Engineer: The target is a putative nickel-responsive regulator from Halobacteria, possibly one domain of it, and the starting binder is a nanobody.
Target sequence: MGVVSISMPDELEERIDTFADEHGYTGRSEVVREAVRNLMGEFEDKRLEDRELMAVVTVLFDYETTTVEEKMMHLRHDHESIVASNFHSHVGDRYCMELFVLEGQLEDISAFVGKVRATKDTLSVDYSVLPVDDINMFT
Starting binder sequence: EVQLVESGGGLVQTGGSLRLSCTASGSIFRFLIMGWYRQVPGTQYELVAGITRGGKTFYEDSVKGRFTISRDNAKNTLYLQMNSLKPEDTGMYYCAGDNILRNLDSWGQGTQVTVSS

This is the structural model for those sequences.
């Protein structure tokens, strides 16, 4: 394991030490190693955007807000190539939930998520994304 | 950490135009989605316009045809051209960027847009 010395502003050094204490890191070096790996992974992800991904998008809205339901239906139709399935459910007495399972390229999933977020009168929009090509271990 | 700083807000009459700018302290390439959100105090944030890293744009219905989002990657700057402004467009406008692979987002401090009748 190599040892490297890095110069940084005193304020940043203090912030790193505080962060390490607050989040259970053993010290400054562990925080820095994780931060560097995350940053480099971000650039690698941006450069390798052809990966097949799966996403789950959940939209909560009021039962009486028919405009949102119509928009979700149109989004499903317009993005049929990535919508693997969807599920409509009633939650309590007054809410609907639309759940989308997406499978496709990052750019297309991003566009879908953005369009859901740009739909007025939703109560909540949540999503999670993961690479499905790492799951191809089924073969 | 990438910081986002908005500018270009102000007071304008109905039918007027404004151009909002959002300058990032670093590369905006990390954001898979960037957008403009607005909020009237006491209400939820609304995404009014957005753009993917690949350049696909999307708009909330009430602003389609009036607002245009664009970006300049070389300047790490996001723009919102707002035309035919209405009193309903009044609110605090926030620039935001999101990396959906890492559940990380960045928000600016906001710029006020006020449209008088």
């Amino acid at each position: 394991m190599g040892v490297v010395s890095i110069s940084m502003p005193d304020e940043l050094e203090e912030r790193i030490d505080t962060f390490a204490d607050e989040h259970g890191y053993t010290g400054r070096s562990e925080v820095v190693r994780e931060a560097v790996r995350n940053l480099m992974g971000e650039f690698e992800d941006k450069r390798l955007e052809d990966r097949e991904l799966m996403a789950v998008v959940t939209v909560l809205f009021d039962y009486e807000t028919t405009t949102v339901e119509e928009k979700m239906m149109h989004l499903r139709h317009d993005h049929e190539s990535i919508v693997a399935s969807n599920f409509h459910s009633h939650v309590g007495d007054r809410y609907c939930m639309e759940l989308f399972v997406l499978e496709g390229q990052l750019e297309d999933i991003s566009a879908f998520v953005g369009k859901v977020r740009a739909t007025k009168d939703t109560l909540s929009v949540d999503y999670s994304v993961l690479p499905v090509d790492d799951i191809n271990m089924f073969t | 950490e990438v910081q986002l700083v908005e500018s270009g807000g102000g007071l304008v009459q109905t039918g007027g135009s404004l151009r909002l700018s959002c300058t990032a302290s670093g590369s905006i390439f990390r954001f898979l989605i960037m957008g403009w959100y607005r909020q009237v105090p006491g209400t939820q944030y609304e995404l009014v316009a957005g753009i993917t890293r690949g350049g696909k744009t999307f708009y909330e219905d009430s602003v389609k045809g009036r607002f245009t989002i664009s970006r300049d990657n070389a300047k790490n700057t996001l723009y919102l051209q707002m035309n035919s402004l209405k009193p309903e467009d009044t609110g605090m406008y926030y620039c935001a960027g999101d990396n959906i692979l890492r559940n990380l987002d960045s928000w600016g401090q906001g710029t006020q847009v006020t449209v008088s009748s």
The structures and the binding outcomes here are all computed, best read as a structure prediction model's reasonable guesses and not as measurements.

Engineer: Trial 1 makes two substitutions in the binder, counting residues sequentially along its chain: F to E at position 58 in CDR2, and I to K at position 100 in CDR3. Choose one label for the pair: beneficial, detrimental, or neutral.

Analyst: Detrimental, by a wide predicted margin, so the starting design remains the incumbent. There, F58 rests against the target's G114 and K115, while I100 sits among the target's L106, S110, Y127 and V129. With E58 and K100, the model finds no placement it trusts. A likely reason is that charged side chains replace two greasy ones at nonpolar contacts, though the pair can't show which substitution matters more.

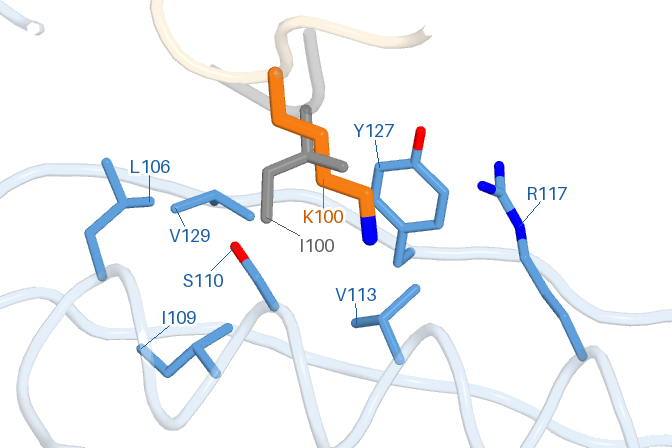
I to K at position 100, old side chain gray, new one orange and target blue, with the variant laid onto the earlier design's pose near target residues L106, I109, S110, V113, R117, Y127 and V129. Only one of the repeated predictions is pictured each time, with dashes for its possible hydrogen bonds; the description keeps to bonds found in a majority of the models.

Engineer: Trial 2 changes two neighbors in CDR2: R to K at position 53 and G to L at position 54. True or false: relative to the incumbent, this pair would favor binding to the target?

Analyst: False; it is predicted to disfavor binding strongly, and the incumbent stays. In the incumbent, R53 forms a salt bridge with the target's E49, and the backbone of G54 hydrogen-bonds to the target's E107. The variant has no dependable modelled position, so the fate of those contacts is unknown. K keeps the positive charge of R, which makes the bulkier L54 a plausible culprit, but nothing here separates the two.

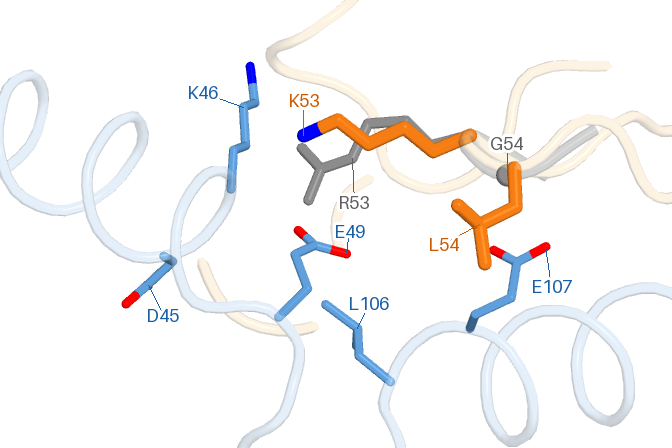
R to K at position 53 and G to L at position 54, with the variant laid onto the earlier design's pose near target residues D45, K46, E49, L106 and E107.

Engineer: Trial 3 is a single substitution in CDR2, K to T at position 56. What's the binding verdict?

Analyst: Favorable: stronger predicted binding, and T56 is carried forward in a new incumbent. K56 lies against the target's E107 and forms a salt bridge with its D108. T56 gives up that salt bridge, but hydrogen-bonds to E107 and touches the target's A111. Elsewhere, the binder's E46 gains a salt bridge with the target's K120, and R53 now also rests against E49. Perhaps a small side chain that is part polar, part greasy suits a spot offering both E107 and A111.

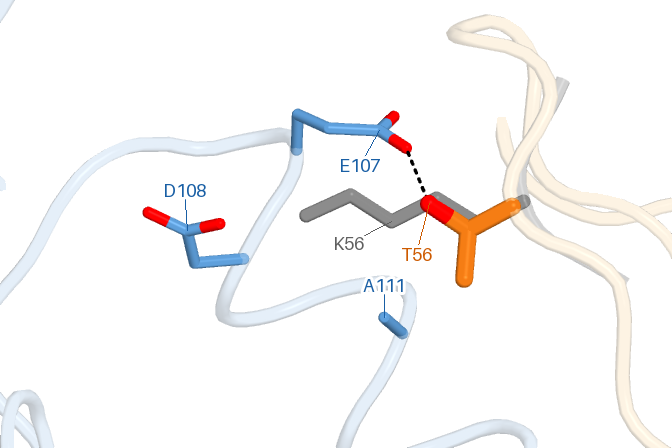
K to T at position 56, with target residues E107, D108 and A111.

Engineer: Trial 4 puts H in place of N at position 103, in CDR3. In a hypothetical where the incumbent acquires it, which direction would binding move?

Analyst: Probably nowhere; predicted binding stays about level, and N103 is kept. N103 makes only slight contact with the target's Y127, whereas H103 lies firmly against it. Meanwhile, R53 loses its packing against the target's E49. The added aromatic contact may simply be offset by that loss.

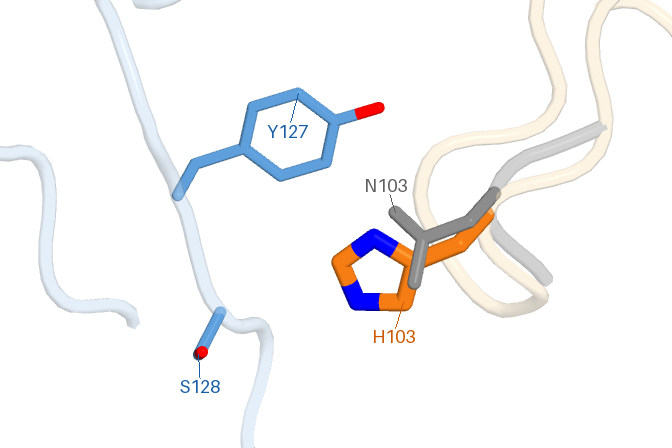
N to H at position 103, with target residues Y127 and S128.

Engineer: Trial 5 is F to Y at position 58, in CDR2. Is this variant a poorer binder of the target than the incumbent?

Analyst: Yes, a much poorer one by prediction, so F58 stays. F58 rests against the target's G114 and K115. For Y58, the model reaches no placement worth trusting, so there are no new contacts to compare. Y keeps the aromatic ring and adds a polar hydroxyl, which may be poorly tolerated at this contact.

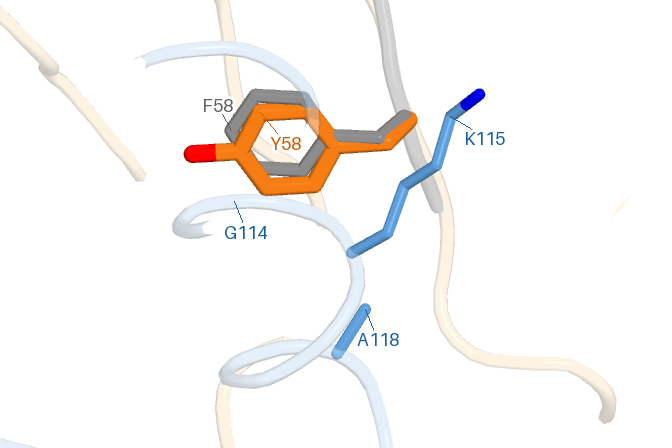
F to Y at position 58, with target residues G114, K115 and A118.

Engineer: Trial 6 tries F to W at position 58. Beneficial, detrimental, or neutral?

Analyst: Neutral, as predicted, and the incumbent keeps F58. W58 holds the same contacts as F58, against the target's G114 and K115, which fits a preference for a large, mostly nonpolar ring. Other contacts trade places. Binder residues R30 and D105 gain salt bridges with the target's E49 and R117, and I33 reaches G114. In exchange, D61 loses its salt bridge with the target's K71, L47 leaves R117, and R53 no longer packs against E49.

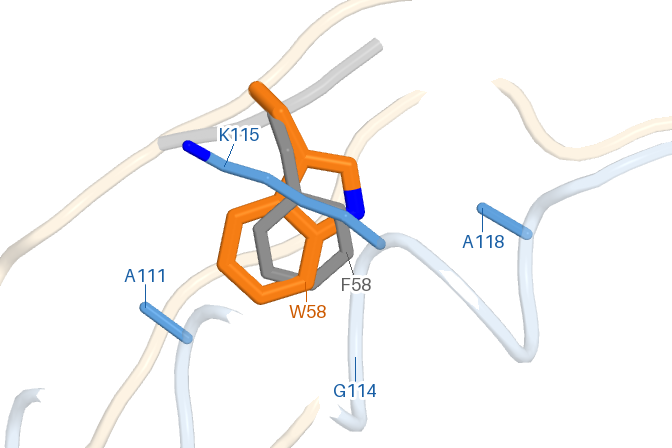
F to W at position 58, with target residues A111, G114, K115 and A118.

Engineer: Trial 7 moves to CDR1, with L to H at position 32. True or false: relative to the incumbent, it would favor binding?

Analyst: True, according to the prediction; H32 joins T56 in the new incumbent. Both L32 and H32 rest against the target's L106, and the one listed change elsewhere is a loss, as the binder's L101 no longer touches the target's V129. The contacts therefore don't explain the gain. What they do show is that H, polar but aromatic, can hold the same greasy contact as L.

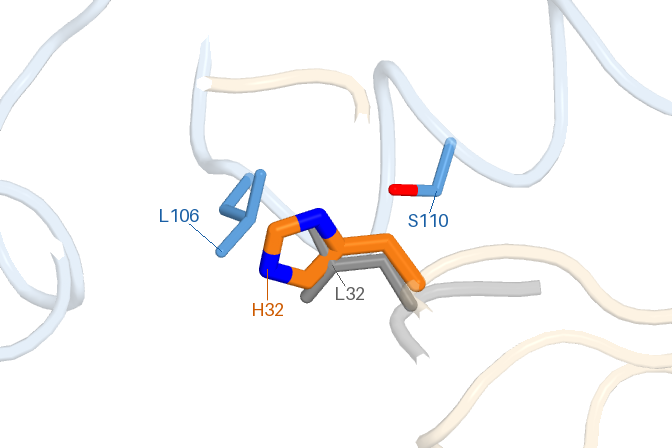
L to H at position 32, with target residues L106 and S110.

Engineer: Trial 8 pairs two CDR2 substitutions, R to K at position 53 and F to N at position 58. What's the binding verdict?

Analyst: Unfavorable: much weaker predicted binding, and the incumbent holds. K53 preserves the salt bridge that R53 makes with the target's E49. N58, however, only grazes the target's G114, K115 and A118, where F58 packs properly on the first two. The binder's R30 picks up a salt bridge with the target's D45 and contacts with G41 and E42, evidently without making up the difference. The small, polar N58 is the likelier weak point, though the pairing leaves that unproven.

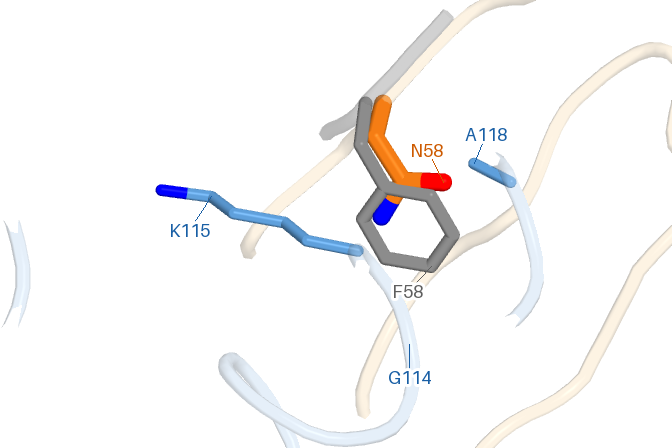
F to N at position 58, with target residues G114, K115 and A118.

Engineer: Trial 9 is L to Y at position 101, in CDR3. If the incumbent acquires it, which way does binding move?

Analyst: Downward, most likely; the prediction is plainly worse, and L101 stays. L101 nestles against the target's D45, L48 and L106. Y101 leaves D45 but keeps L48 and L106, adds L53 and V129, and hydrogen-bonds to the backbone of L48. The binder's R102 even gains a salt bridge with D45. On paper that looks richer, so the contact list doesn't account for the drop. Perhaps a bulkier, more polar side chain fits less comfortably among these greasy residues.

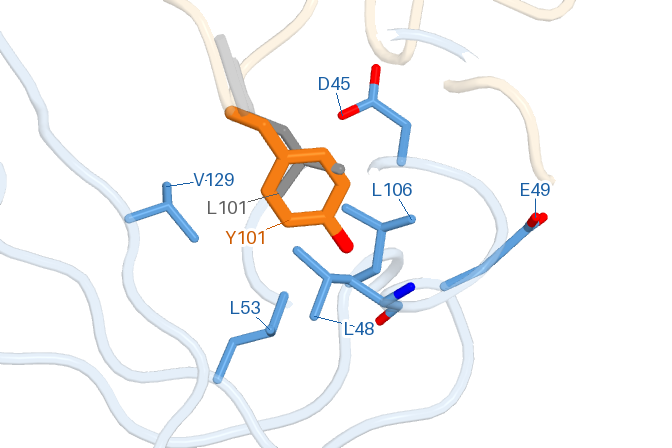
L to Y at position 101, with target residues D45, L48, E49, L53, L106 and V129.

Engineer: Trial 10 is F to L at position 29, in CDR1. Is the variant a poorer binder than the incumbent?

Analyst: No, an equivalent binder by prediction, and F29 is retained. Neither F29 nor L29 has a lasting contact with the target. Swapping one greasy side chain for another away from the interface would be expected to matter little.

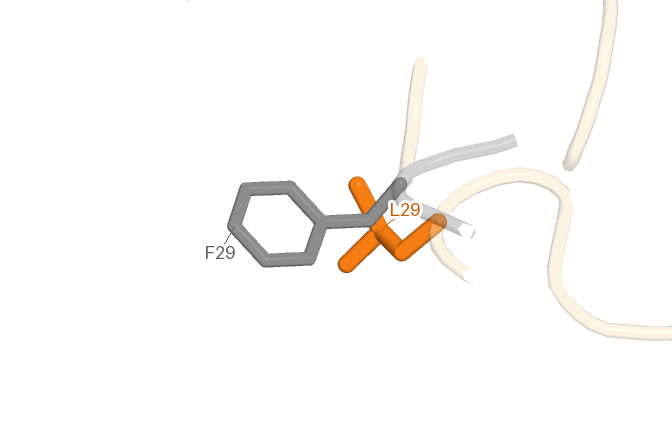
F to L at position 29, with no target residue close enough to be drawn.

Engineer: Trial 11 combines G to H at position 54, in CDR2, with D to Y at position 98, in CDR3. Which label fits the pair: beneficial, detrimental, or neutral?

Analyst: Detrimental, with a large predicted loss; the incumbent is unchanged. G54's backbone hydrogen bond to the target's E107 disappears, although H54 lies against that residue. D98 has a salt bridge with the target's R117 and a hydrogen bond to its Y127. Y98 keeps a hydrogen bond to Y127 and packs there, but being uncharged it can't pair with R117. The binder's D105 takes up a salt bridge with R117 instead, which doesn't rescue the prediction. Losing the charge at 98 may hurt, but H54 could share the blame.

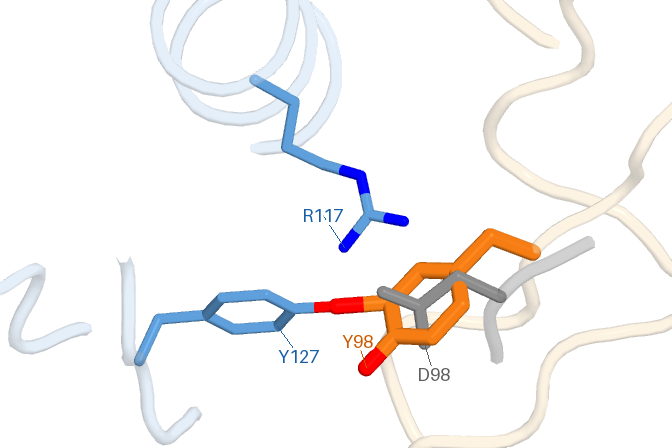
D to Y at position 98, with target residues R117 and Y127.

Engineer: Trial 12 is F to S at position 58. True or false: it would favor binding relative to the incumbent?

Analyst: False; it is predicted to disfavor binding severely, and F58 remains. F58's packing against the target's G114 and K115 vanishes, and S58 has no lasting contact of its own. With no other substitution involved, the loss belongs to this one. S is probably too small and polar to replace the greasy ring.

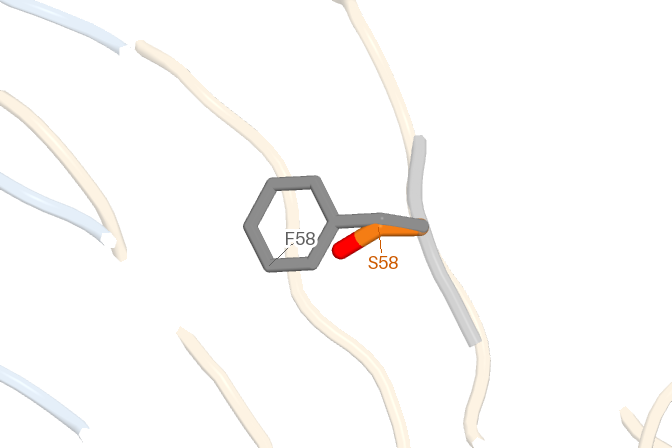
F to S at position 58, with the old binder laid onto the new pose and no target residue close enough to be drawn.

Engineer: Trial 13 pairs G to H at position 54, in CDR2, with N to Q at position 99, in CDR3. What's the verdict?

Analyst: Unfavorable: weaker predicted binding, and the incumbent stands. H54 looks well connected, keeping the backbone hydrogen bond to the target's E107, packing on that residue and adding a hydrogen bond to E49. N99 lightly touches the target's D45 and Y127, while Q99 has no steady contact. Elsewhere, the binder's R53 gains a salt bridge with D45, and L101 reaches V129. These contacts don't explain the decline, and the pair doesn't reveal which substitution causes it.

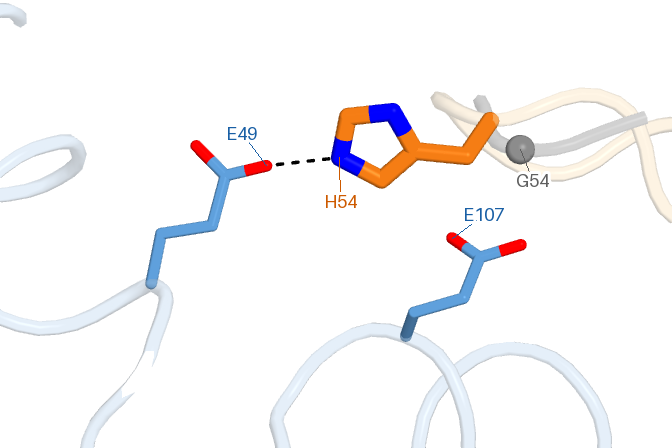
G to H at position 54, with target residues E49 and E107.

Engineer: Trial 14 makes two CDR3 substitutions, D to E at position 98 and D to I at position 105. Which direction would binding move?

Analyst: Upward, most likely; the prediction improves, and both E98 and I105 enter the new incumbent. E98 retains D98's salt bridge with the target's R117 and hydrogen bond to Y127, and also packs against both. D105 has no steady contact, and I105 only brushes R117. Elsewhere, the binder's R102 gains a salt bridge with D45, and N103 a hydrogen bond to the backbone of Y127. E carries the same charge on a longer side chain, which may explain its extra contact, but the gain belongs to the pair.

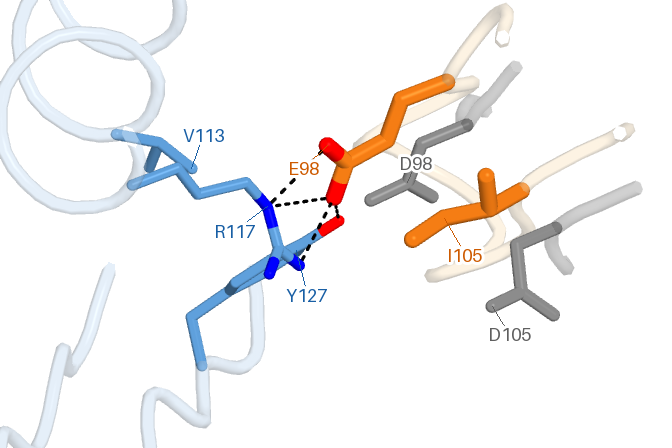
D to E at position 98 and D to I at position 105, with target residues V113, R117 and Y127.

Engineer: Trial 15 changes G to K at position 54 and T to V at position 56, both in CDR2. Is that a poorer binder than the incumbent?

Analyst: No, an equivalent binder by prediction, so G54 and T56 stay. K54 keeps the backbone hydrogen bond to the target's E107 and packs against it. V56 loses T56's hydrogen bond to E107 and barely meets that residue or A111. A positive side chain beside acidic E107 may compensate for the weaker contact at 56, though the two effects aren't separated.

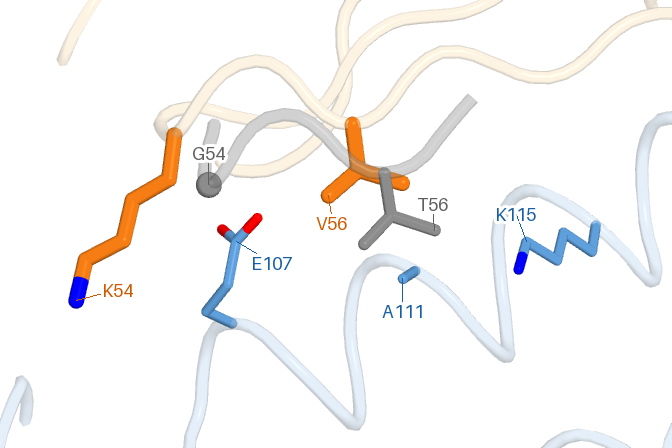
T to V at position 56 and G to K at position 54, with target residues E107, A111 and K115.

Engineer: Trial 16 is E to G at position 98, in CDR3. Beneficial, detrimental, or neutral?

Analyst: Detrimental, by a large predicted margin, and E98 is kept. E98's salt bridge with the target's R117, its hydrogen bond to Y127 and its packing on both all go, leaving G98 without steady contact. The binder's I100 also leaves I109, while H32 gains a hydrogen bond to E49. G has no side chain to offer R117 a charge, and here the substitution stands alone, so the loss is its own.

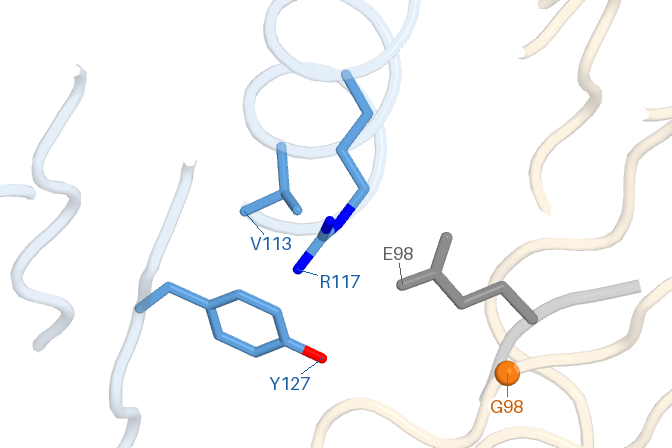
E to G at position 98, with target residues V113, R117 and Y127.

Engineer: The trials end there. Which design is best overall?

Analyst: The incumbent from trial 14, carrying H32, T56, E98 and I105. Its predicted binding is far stronger than the starting design's, and its modelled interface is confident.
Best design sequence: EVQLVESGGGLVQTGGSLRLSCTASGSIFRFHIMGWYRQVPGTQYELVAGITRGGTTFYEDSVKGRFTISRDNAKNTLYLQMNSLKPEDTGMYYCAGENILRNLISWGQGTQVTVSS

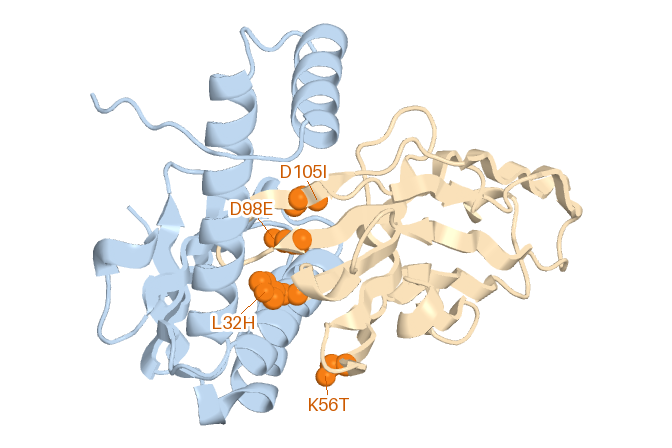
The whole final complex, target pale blue and binder pale orange, with the side chains that differ from the start as orange spheres.

Engineer: What does this target want from a binder?

Analyst: The predictions favor a greasy core with charges matched around it. At 58, they favor a large, mostly nonpolar ring against the target's G114 and K115: F and W score alike, while Y and S each fail alone. E and N fail too, but in pairs. At 101, L is preferred to Y among the target's D45, L48 and L106. I100 sits against L106, I109, S110 and Y127; a charged K there looks risky, though it was tried only alongside E58.

Engineer: And the polar positions?

Analyst: At 98, the predictions favor an acidic side chain facing the target's R117 and Y127. Removing it with G is costly; E's advantage over D is less certain, because I105 arrived with it. At 56, T beats K, so a salt bridge isn't automatically the better choice. V56 breaks even only in company with K54. At 32, H is preferred to L, for reasons the contacts don't show.

Engineer: Where does doubt remain?

Analyst: At 53 and 54. R53 pairs with the target's E49, and K53 can too, but K53 appears only in failing pairs. G54 offers a backbone hydrogen bond to E107; K54 seems tolerable, while L54 and H54 appear only in losing pairs. Positions 29 and 103 look permissive to the single changes tried. Above all, the predictions advise against shrinking or adding polarity to the ring at 58, and against giving up the negative charge at 98.